The surface covered by this nanobody lay on a carboxypeptidase regulatory-like domain-containing protein from Gimesia. It combined hydrophobic side chains and exposed backbone along the target's strands with neighbouring loops bearing charged, aromatic and methionine residues. All structures and binding outcomes described here came from prediction, and none was measured.

Target sequence: MVSISRFSSQFLLFMIIFIALGCGQRGSDQPDLGYVQGTVTMDGKPFVGAIIVFSPENGRQSAGTLDENGKYELEYMHHSKGAKLGSHTIGFGTPTGETLAVPIPKKYLYGTETGLKAEVKPGNNSFDFSLKSK

Starting nanobody: EVQLVESGGGLVQAGGSLRLSCAASGFTISDSESYWYRQAPGKEREWVAAIDSEGDTEYADSVKGRFTISRDNSKNTVYLQMNSLKPEDTAVYYCNVDRFSRNGTLLEYWGQGTQVTVSS

Structure prediction before any mutation:
């Protein structure tokens, strides 16, 4: 903090430090989220009906359901749009009581090393995935 | 057998406090994300609070600063401490836990609900 205000910028950084800390935001439990949407295909066709899950390194995951066009939009904890900022691994699951027309290959199941990753940034994000059944 | 059992609801005057409990059996609650929801008569169910496996908490804007979610892993129980209660907090409160099975199926567990009534 002090090291970045060595010489010519000390006056401005000093004033910014005292004012810019945003005390109200430090008390918030909710992390910053980026809005996330995208499209998933299986063997070149829309992957329909599965749950896509974005798992951050720490904290709560976000999930969405793939529609008839293979499109999803993430929700954080069933109530807010988006996902935590930062790196995520992606996996897939089946909704309760559903049987998917195209089953999820075991290599893409939530909780496995799927090899699918995304970096969520502030604002709008779009991540598309092209899966293979074999 | 997997169960979630809520308790601690009741009638309380505005400004009062209640502590709700959600006791889990048949699985380890600390490995999951736990939620409290509520539903008032004639309204849709709404999210109230959440606690994740790391112990990080989040709250709906309407309850921030008044409600506290917590977990006691030794008792396999999630709590909702409700302070400064208002008539608009009147609802059935539900405990919810979601987890994925090893086959990738989402398993949703809901408690039976406990009534909270706040009189003015």
């Amino acid at each position: 903090m002090v090291s970045i205000s060595r010489f010519s910028s000390q006056f401005l950084l000093f004033m910014i430090i005292f004012i810019a800390l945003g005390c109200g935001q430090r008390g918030s439990d909710q992390p910053d989220l980026g809005y996330v949407q995208g499209t998933v295909t299986m063997d070149g066709k829309p992957f329909v009906g599965a749950i896509i899950v974005f798992s951050p390194e720490n904290g709560r995951q976000s999930a969405g359901t793939l529609d008839e066009n293979g499109k999803y939009e993430l929700e954080y904890m069933h109530h807010s749009k988006g996902a935590k900022l930062g790196s995520h691994t992606i996996g897939f699951g089946t909704p309760t009581g559903e049987t998917l027309a195209v089953p999820i290959p075991k290599k893409y199941l939530y909780g496995t090393e799927t090899g699918l990753k995304a970096e969520v940034k502030p604002g709008n994000n779009s991540f598309d995935f092209s899966l293979k059944s074999k | 057998e997997v169960q979630l059992v809520e308790s601690g609801g009741g009638l309380v005057q505005a400004g009062g406090s209640l502590r709700l409990s959600c006791a889990a059996s048949g699985f380890t609650i600390s490995d999951s994300e736990s939620y409290w929801y509520r539903q008032a008569p004639g309204k849709e169910r709404e999210w109230v609070a959440a606690i994740d496996s790391e112990g990080d908490t989040e709250y709906a804007d309407s309850v921030k600063g008044r409600f506290t979610i917590s977990r006691d892993n030794s008792k396999n129980t999630v709590y909702l401490q409700m302070n400064s209660l208002k008539p608009e907090d009147t609802a059935v409160y539900y405990c919810n836990v979601d987890r994925f099975s090893r086959n990738g199926t989402l398993l949703e567990y809901w408690g039976q609900g406990t009534q909270v009534t706040v009189s003015s």

Residues were numbered sequentially along each chain, without an antibody numbering scheme. At the outset, CDR1, CDR2 and framework Trp47 of the binder faced the target loops around Asp29, Arg60 and Tyr76 to His79, while CDR3 lay against Ile51, Val53, Gly93 to Thr96 and Tyr110. Each mutant was made from, and compared with, the best design so far, termed the template.

## Mutant 1: E58D+G104S

Binder Glu58, in CDR2, packed against target Asp29, Gln30, Tyr76 and Met77 and hydrogen-bonded to Tyr76. Gly104, in CDR3, formed a main-chain hydrogen bond with target Thr94. The pair E58D+G104S was predicted to impair binding, and no reliable pose emerged. A shorter acid may have fallen short of Tyr76, or serine may have suited the CDR3 site poorly, but the effects could not be separated.

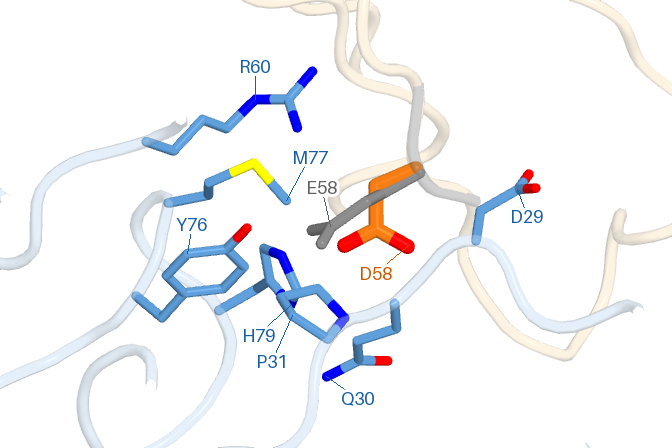
E58D laid onto the earlier pose near target Asp29, Tyr76 and Met77, with the old side chain gray, the new one orange and target residues blue. Only one of the repeated predictions is pictured each time, with dashes for its possible hydrogen bonds; the text goes by what most predictions agree on, which may be fewer bonds.

## Mutant 2: I51D+D56K

Both mutations fell in CDR2, where Ile51 grazed target Arg60 and Asp56 made a backbone hydrogen bond with it. Predicted binding was essentially unchanged. Although the pose shifted, Asp51 remained marginal and Lys56 kept the bond, which probably explained the tolerance of a charge reversal: a backbone interaction needs no particular side chain.

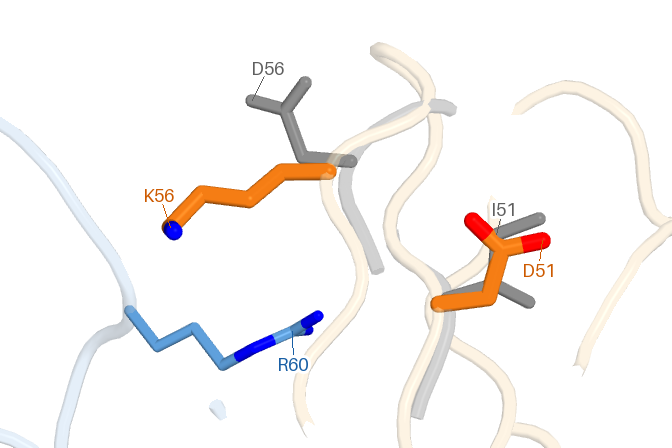
I51D+D56K beside target Arg60, with the old binder laid onto the new pose.

## Mutant 3: I51V

I51V removed one carbon from the binder isoleucine at the fringe of target Arg60. Neither a gain nor a loss was predicted. Valine was equally peripheral, and a new backbone hydrogen bond between binder Glu108 and target Thr96 brought no evident advantage. The starting design remained the template.

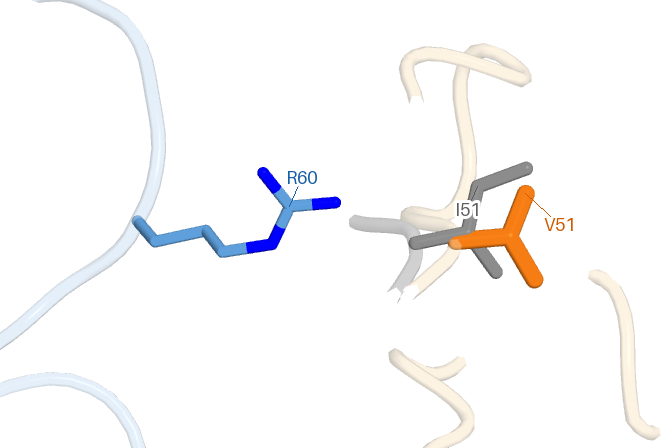
I51V and target Arg60.

## Mutant 4: L106D

Leu106 of CDR3 packed against target Ile51 and made backbone hydrogen bonds with Thr94 and Thr96. Its replacement by aspartate gave a predicted loss, and the complex could not be modelled with confidence. Placing a carboxylate against isoleucine presumably sacrificed hydrophobic packing and incurred a cost for shedding water.

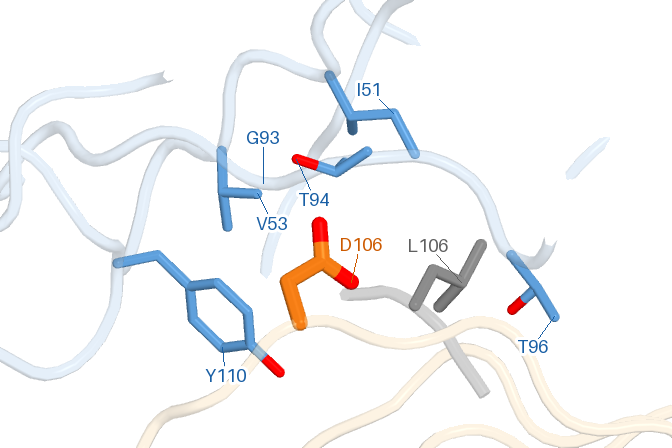
L106D among target Ile51, Val53, Thr94 and Thr96.

## Mutant 5: E58Y

E58Y put an aromatic ring in place of the binder glutamate that touched target Asp29, Gln30, Tyr76 and Met77. This mutation was predicted to impair binding. With no dependable pose, the contacts offered no explanation beyond suggesting that tyrosine was poorly accommodated in this particular background.

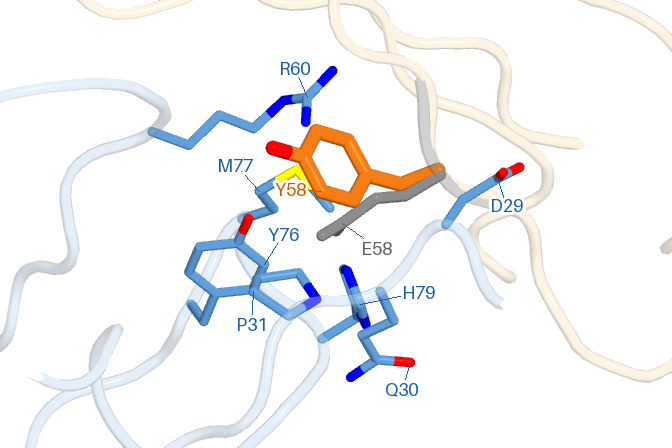
E58Y laid onto the earlier pose, near target Asp29, Arg60, Tyr76 and Met77.

## Mutant 6: E108K

Glu108, late in CDR3, made only glancing contact with target Thr96. Reversing its charge was predicted to improve binding, and the mutant became the template. Lys108 was just as peripheral, and binder Asp52 lost its salt bridge to target Arg60, so the contacts did not account for the result. An indirect effect on charge balance or loop conformation was possible.

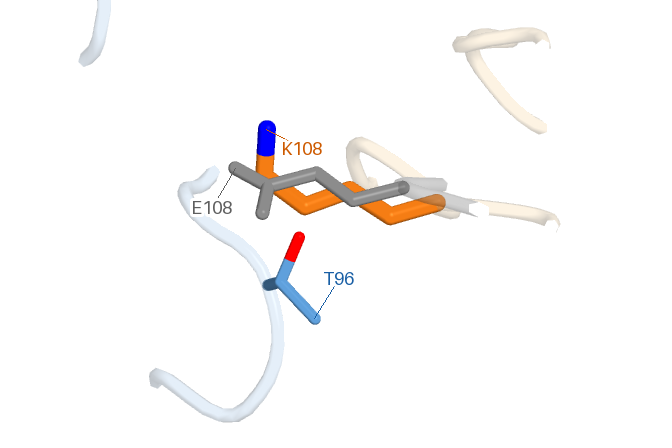
E108K next to target Thr96.

## Mutant 7: E33Y+D56Y

In the new template, Glu33 of CDR1 packed against target Arg60 and formed a salt bridge with it, while Asp56 retained its backbone bond to that arginine. Substituting tyrosine for both produced a predicted loss. In a shifted pose, Tyr33 still touched Arg60 and hydrogen-bonded to target Gln61, and Tyr56 lay against Asp29, Gln30 and Pro31. However, Arg60 lost its salt bridges to binder Glu33 and Glu58 and its backbone bonds to positions 50 and 56, which may have outweighed the additions.

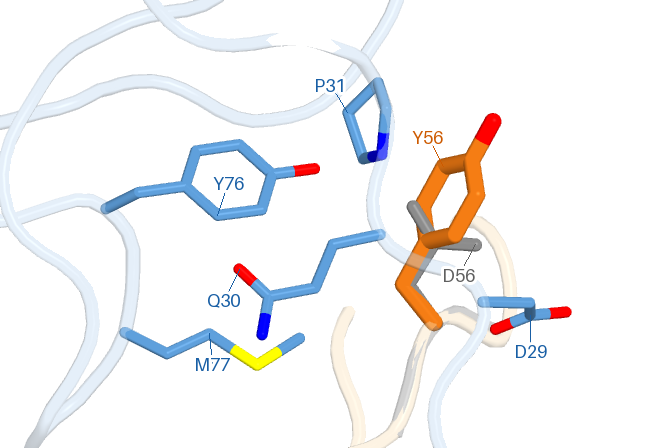
D56Y near target Asp29, Gln30 and Pro31, with the old binder laid onto the new pose.

## Mutant 8: E54F+E58Y+S101D

Binder Glu54 lightly touched target Asn58 and Gly59, and Ser101 had no persistent target contact. Glu58 bonded to target Arg60 and Tyr76 but sat close to the like-charged Asp29. Together, the three mutations yielded a predicted gain and were carried forward.

The pose moved, with Phe54 resting on Gly59 and Asp101 remaining unengaged. Tyr58 packed against Asp29, Arg60, Tyr76 and Met77 and kept the hydrogen bond to Tyr76, while binder Trp47 and Ala50 gained packing on His78 and Met77, respectively. Added aromatic contact and relief of charge repulsion plausibly contributed. Since E58Y alone had given a predicted loss, its fit apparently depended on its companions or on Lys108, and no single mutation could be credited.

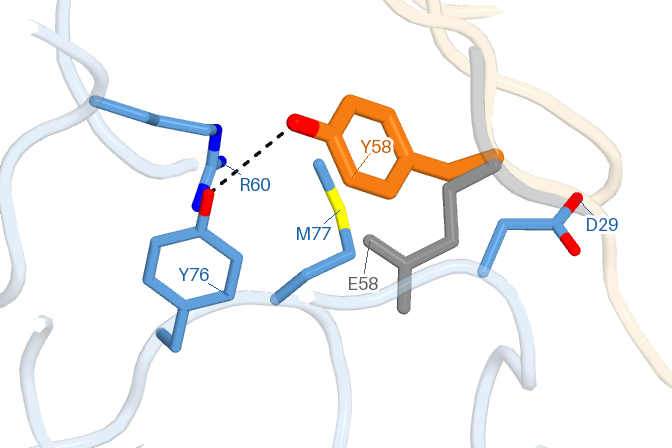
E58Y among target Asp29, Arg60, Tyr76 and Met77, with the old binder laid onto the new pose.

## Mutant 9: A50P

Ala50, at the start of CDR2, lay against target Met77. Proline here was predicted to impair binding. It preserved that contact, but the pose shifted, separating binder Trp47 from Met77 and costing Tyr58 its Arg60 packing and Tyr76 hydrogen bond. The rigid ring, which lacks an amide hydrogen, probably disturbed the backbone supporting these neighbours.

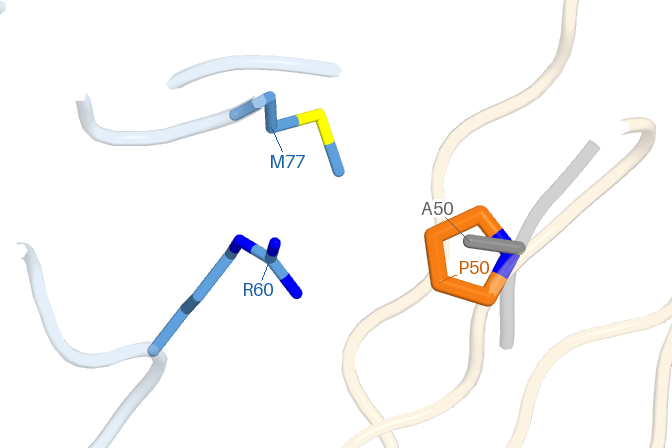
A50P beside target Arg60 and Met77.

## Mutant 10: D31M+G104V

Asp31 of CDR1 had no steady partner on the target, whereas Gly104 supplied a main-chain bond to target Thr94. Mutating both led to a large predicted loss, with no credible pose. Valine was the likelier cause, because branching next to the backbone could have crowded this close approach, although an effect of Met31 was not excluded.

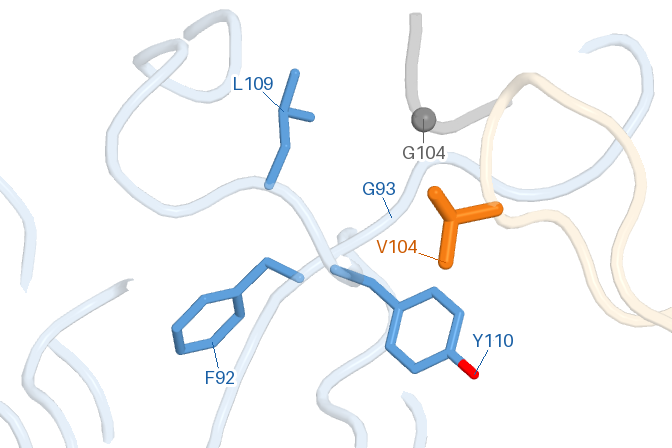
G104V near target Phe92, Gly93, Leu109 and Tyr110.

## Mutant 11: Y35R+L107S+K108T

All three binder residues made only slight contact, Tyr35 with target Arg60 and Met77, and Leu107 and Lys108 with Thr96. The combination was predicted to impair binding severely. In the altered pose, Arg35 approached the like-charged Arg60, Ser107 stayed marginal and binder Ala50 left Met77. Arg35 and Thr108 also touched Phe18 and Met15 in the target's hydrophobic N-terminal stretch. Repulsion and removal of the lysine were both plausible causes.

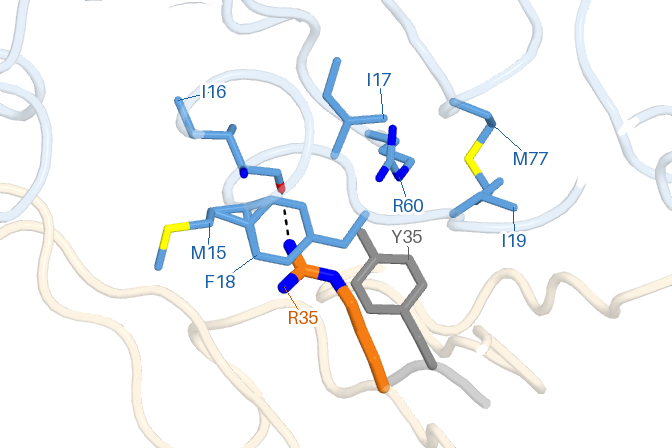
Y35R with target Phe18, Arg60 and Met77.

## Mutant 12: Y59T+L107I

Binder Tyr59 skimmed target Asp29, as Leu107 did Thr96. These mutations left predicted binding about level, and neither was retained. The pose shifted and Thr59 formed a backbone hydrogen bond with Asp29, while Ile107 remained at the margin. Neither side chain appeared to bear much of the interface.

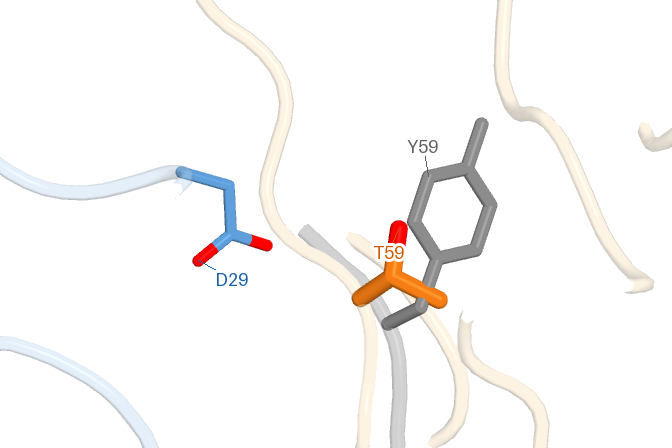
Y59T beside target Asp29.

## Mutant 13: G104A

G104A added a methyl group to the CDR3 glycine whose main chain bonded to target Thr94. The result was a predicted gain, and this mutant became the template. Ala104 kept the bond and packed against target Leu109 and Tyr110, while the adjusted pose gave binder Tyr59 a backbone bond to Asp29. The methyl seemed to fill a small hydrophobic recess. That reading agreed with the predicted losses for polar serine and bulkier valine, although each had been accompanied by another mutation.

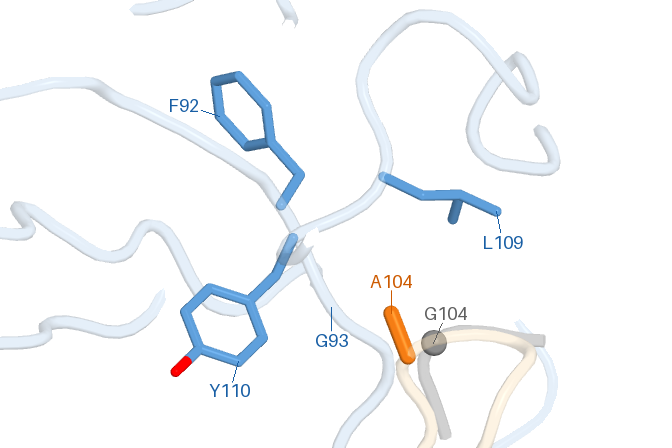
G104A with target Phe92, Gly93, Leu109 and Tyr110.

## Mutant 14: L106I

L106I exchanged isomers at the binder position that packed on target Ile51 and made backbone bonds with Thr94 and Thr96. A large predicted loss followed, and the binder could no longer be placed reliably. Considered alongside L106D, this suggested that shape mattered as well as hydrophobicity. Isoleucine branches closer to the backbone and may have hindered its pairing with the target.

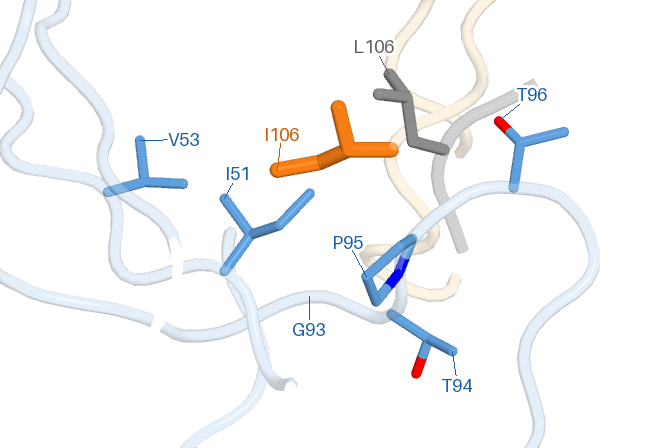
L106I near target Ile51, Thr94, Pro95 and Thr96.

## Mutant 15: K108L

Binder Lys108 by now packed against target Thr96. Leucine in its place was predicted to impair binding greatly. Leu108 scarcely reached Thr96 in the shifted pose, and although Leu106 gained a main-chain bond there, binder Phe100 lost target Ile51 and Tyr59 lost its bond to Asp29. Lysine had thus fared better than glutamate, leucine and, in combination, threonine, perhaps because its charge or flexibility supported the overall pose.

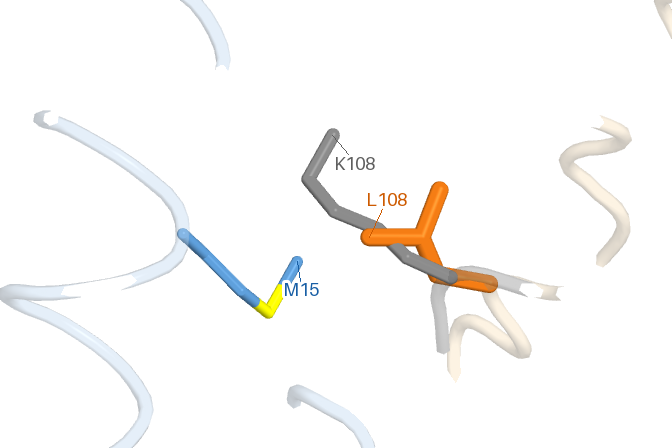
K108L and target Met15, with the old binder laid onto the new pose.

## Mutant 16: Y35H+F100W

Tyr35 of CDR1 only brushed target Arg60 and Met77, while Phe100 of CDR3 packed against Ile51, Val53 and Tyr110. This pair was predicted to improve binding and was kept. The pose shifted, bringing His35 against Met77, although binder Glu33 lost its packing on Arg60. Trp100 retained the hydrophobic contacts, extended to Gly93 and hydrogen-bonded to Gln61. Its larger ring and indole NH probably suited this polar-edged patch, but the contributions of the two mutations were not isolated.

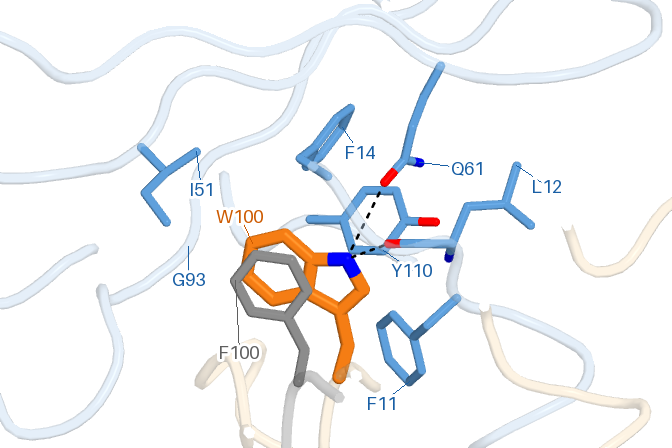
F100W among target Ile51, Gln61, Gly93 and Tyr110, with the old binder laid onto the new pose.

## The resulting design and the target's preferences

Mutant 16 was the best design overall, carrying Y35H+E54F+E58Y+F100W+S101D+G104A+E108K. It showed a large predicted gain over the starting nanobody, and its interface was modelled with confidence.

Final nanobody: EVQLVESGGGLVQAGGSLRLSCAASGFTISDSESHWYRQAPGKEREWVAAIDSFGDTYYADSVKGRFTISRDNSKNTVYLQMNSLKPEDTAVYYCNVDRWDRNATLLKYWGQGTQVTVSS

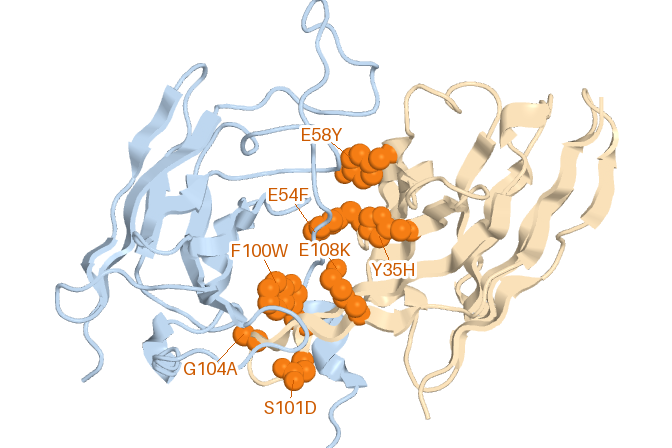
The final complex, with the target pale blue, the binder pale orange and side chains differing from the start shown as orange spheres.

The predictions favored a CDR3 whose backbone paired with target Thr94 and Thr96 and whose side chains closely matched the adjoining hydrophobic surface. This meant a large aromatic at binder position 100 over target Ile51, Val53 and Tyr110, alanine at 104 against Leu109 and Tyr110, and leucine at 106 against Ile51. Lysine was preferred at 108, for reasons the contacts left unclear.

Across the target's loops, the favored arrangement surrounded Met77 with binder His35, Trp47, Ala50 and Tyr58, and placed Tyr37 against His78. Target Arg60 was met by an acid at binder position 33 and by aromatics at 54 and 58, with Tyr58 favored only in combination. Target Asp29 paired with binder Lys64 and the backbone of Tyr59. Binder positions 51, 59 and 107 tolerated some variation.

The predictions argued against proline at 50, charge or branching near the backbone at 106, and replacement of Lys108. On the less direct evidence of combined mutations, they also disfavored serine or valine at 104, arginine at 35, and tyrosines at both 33 and 56.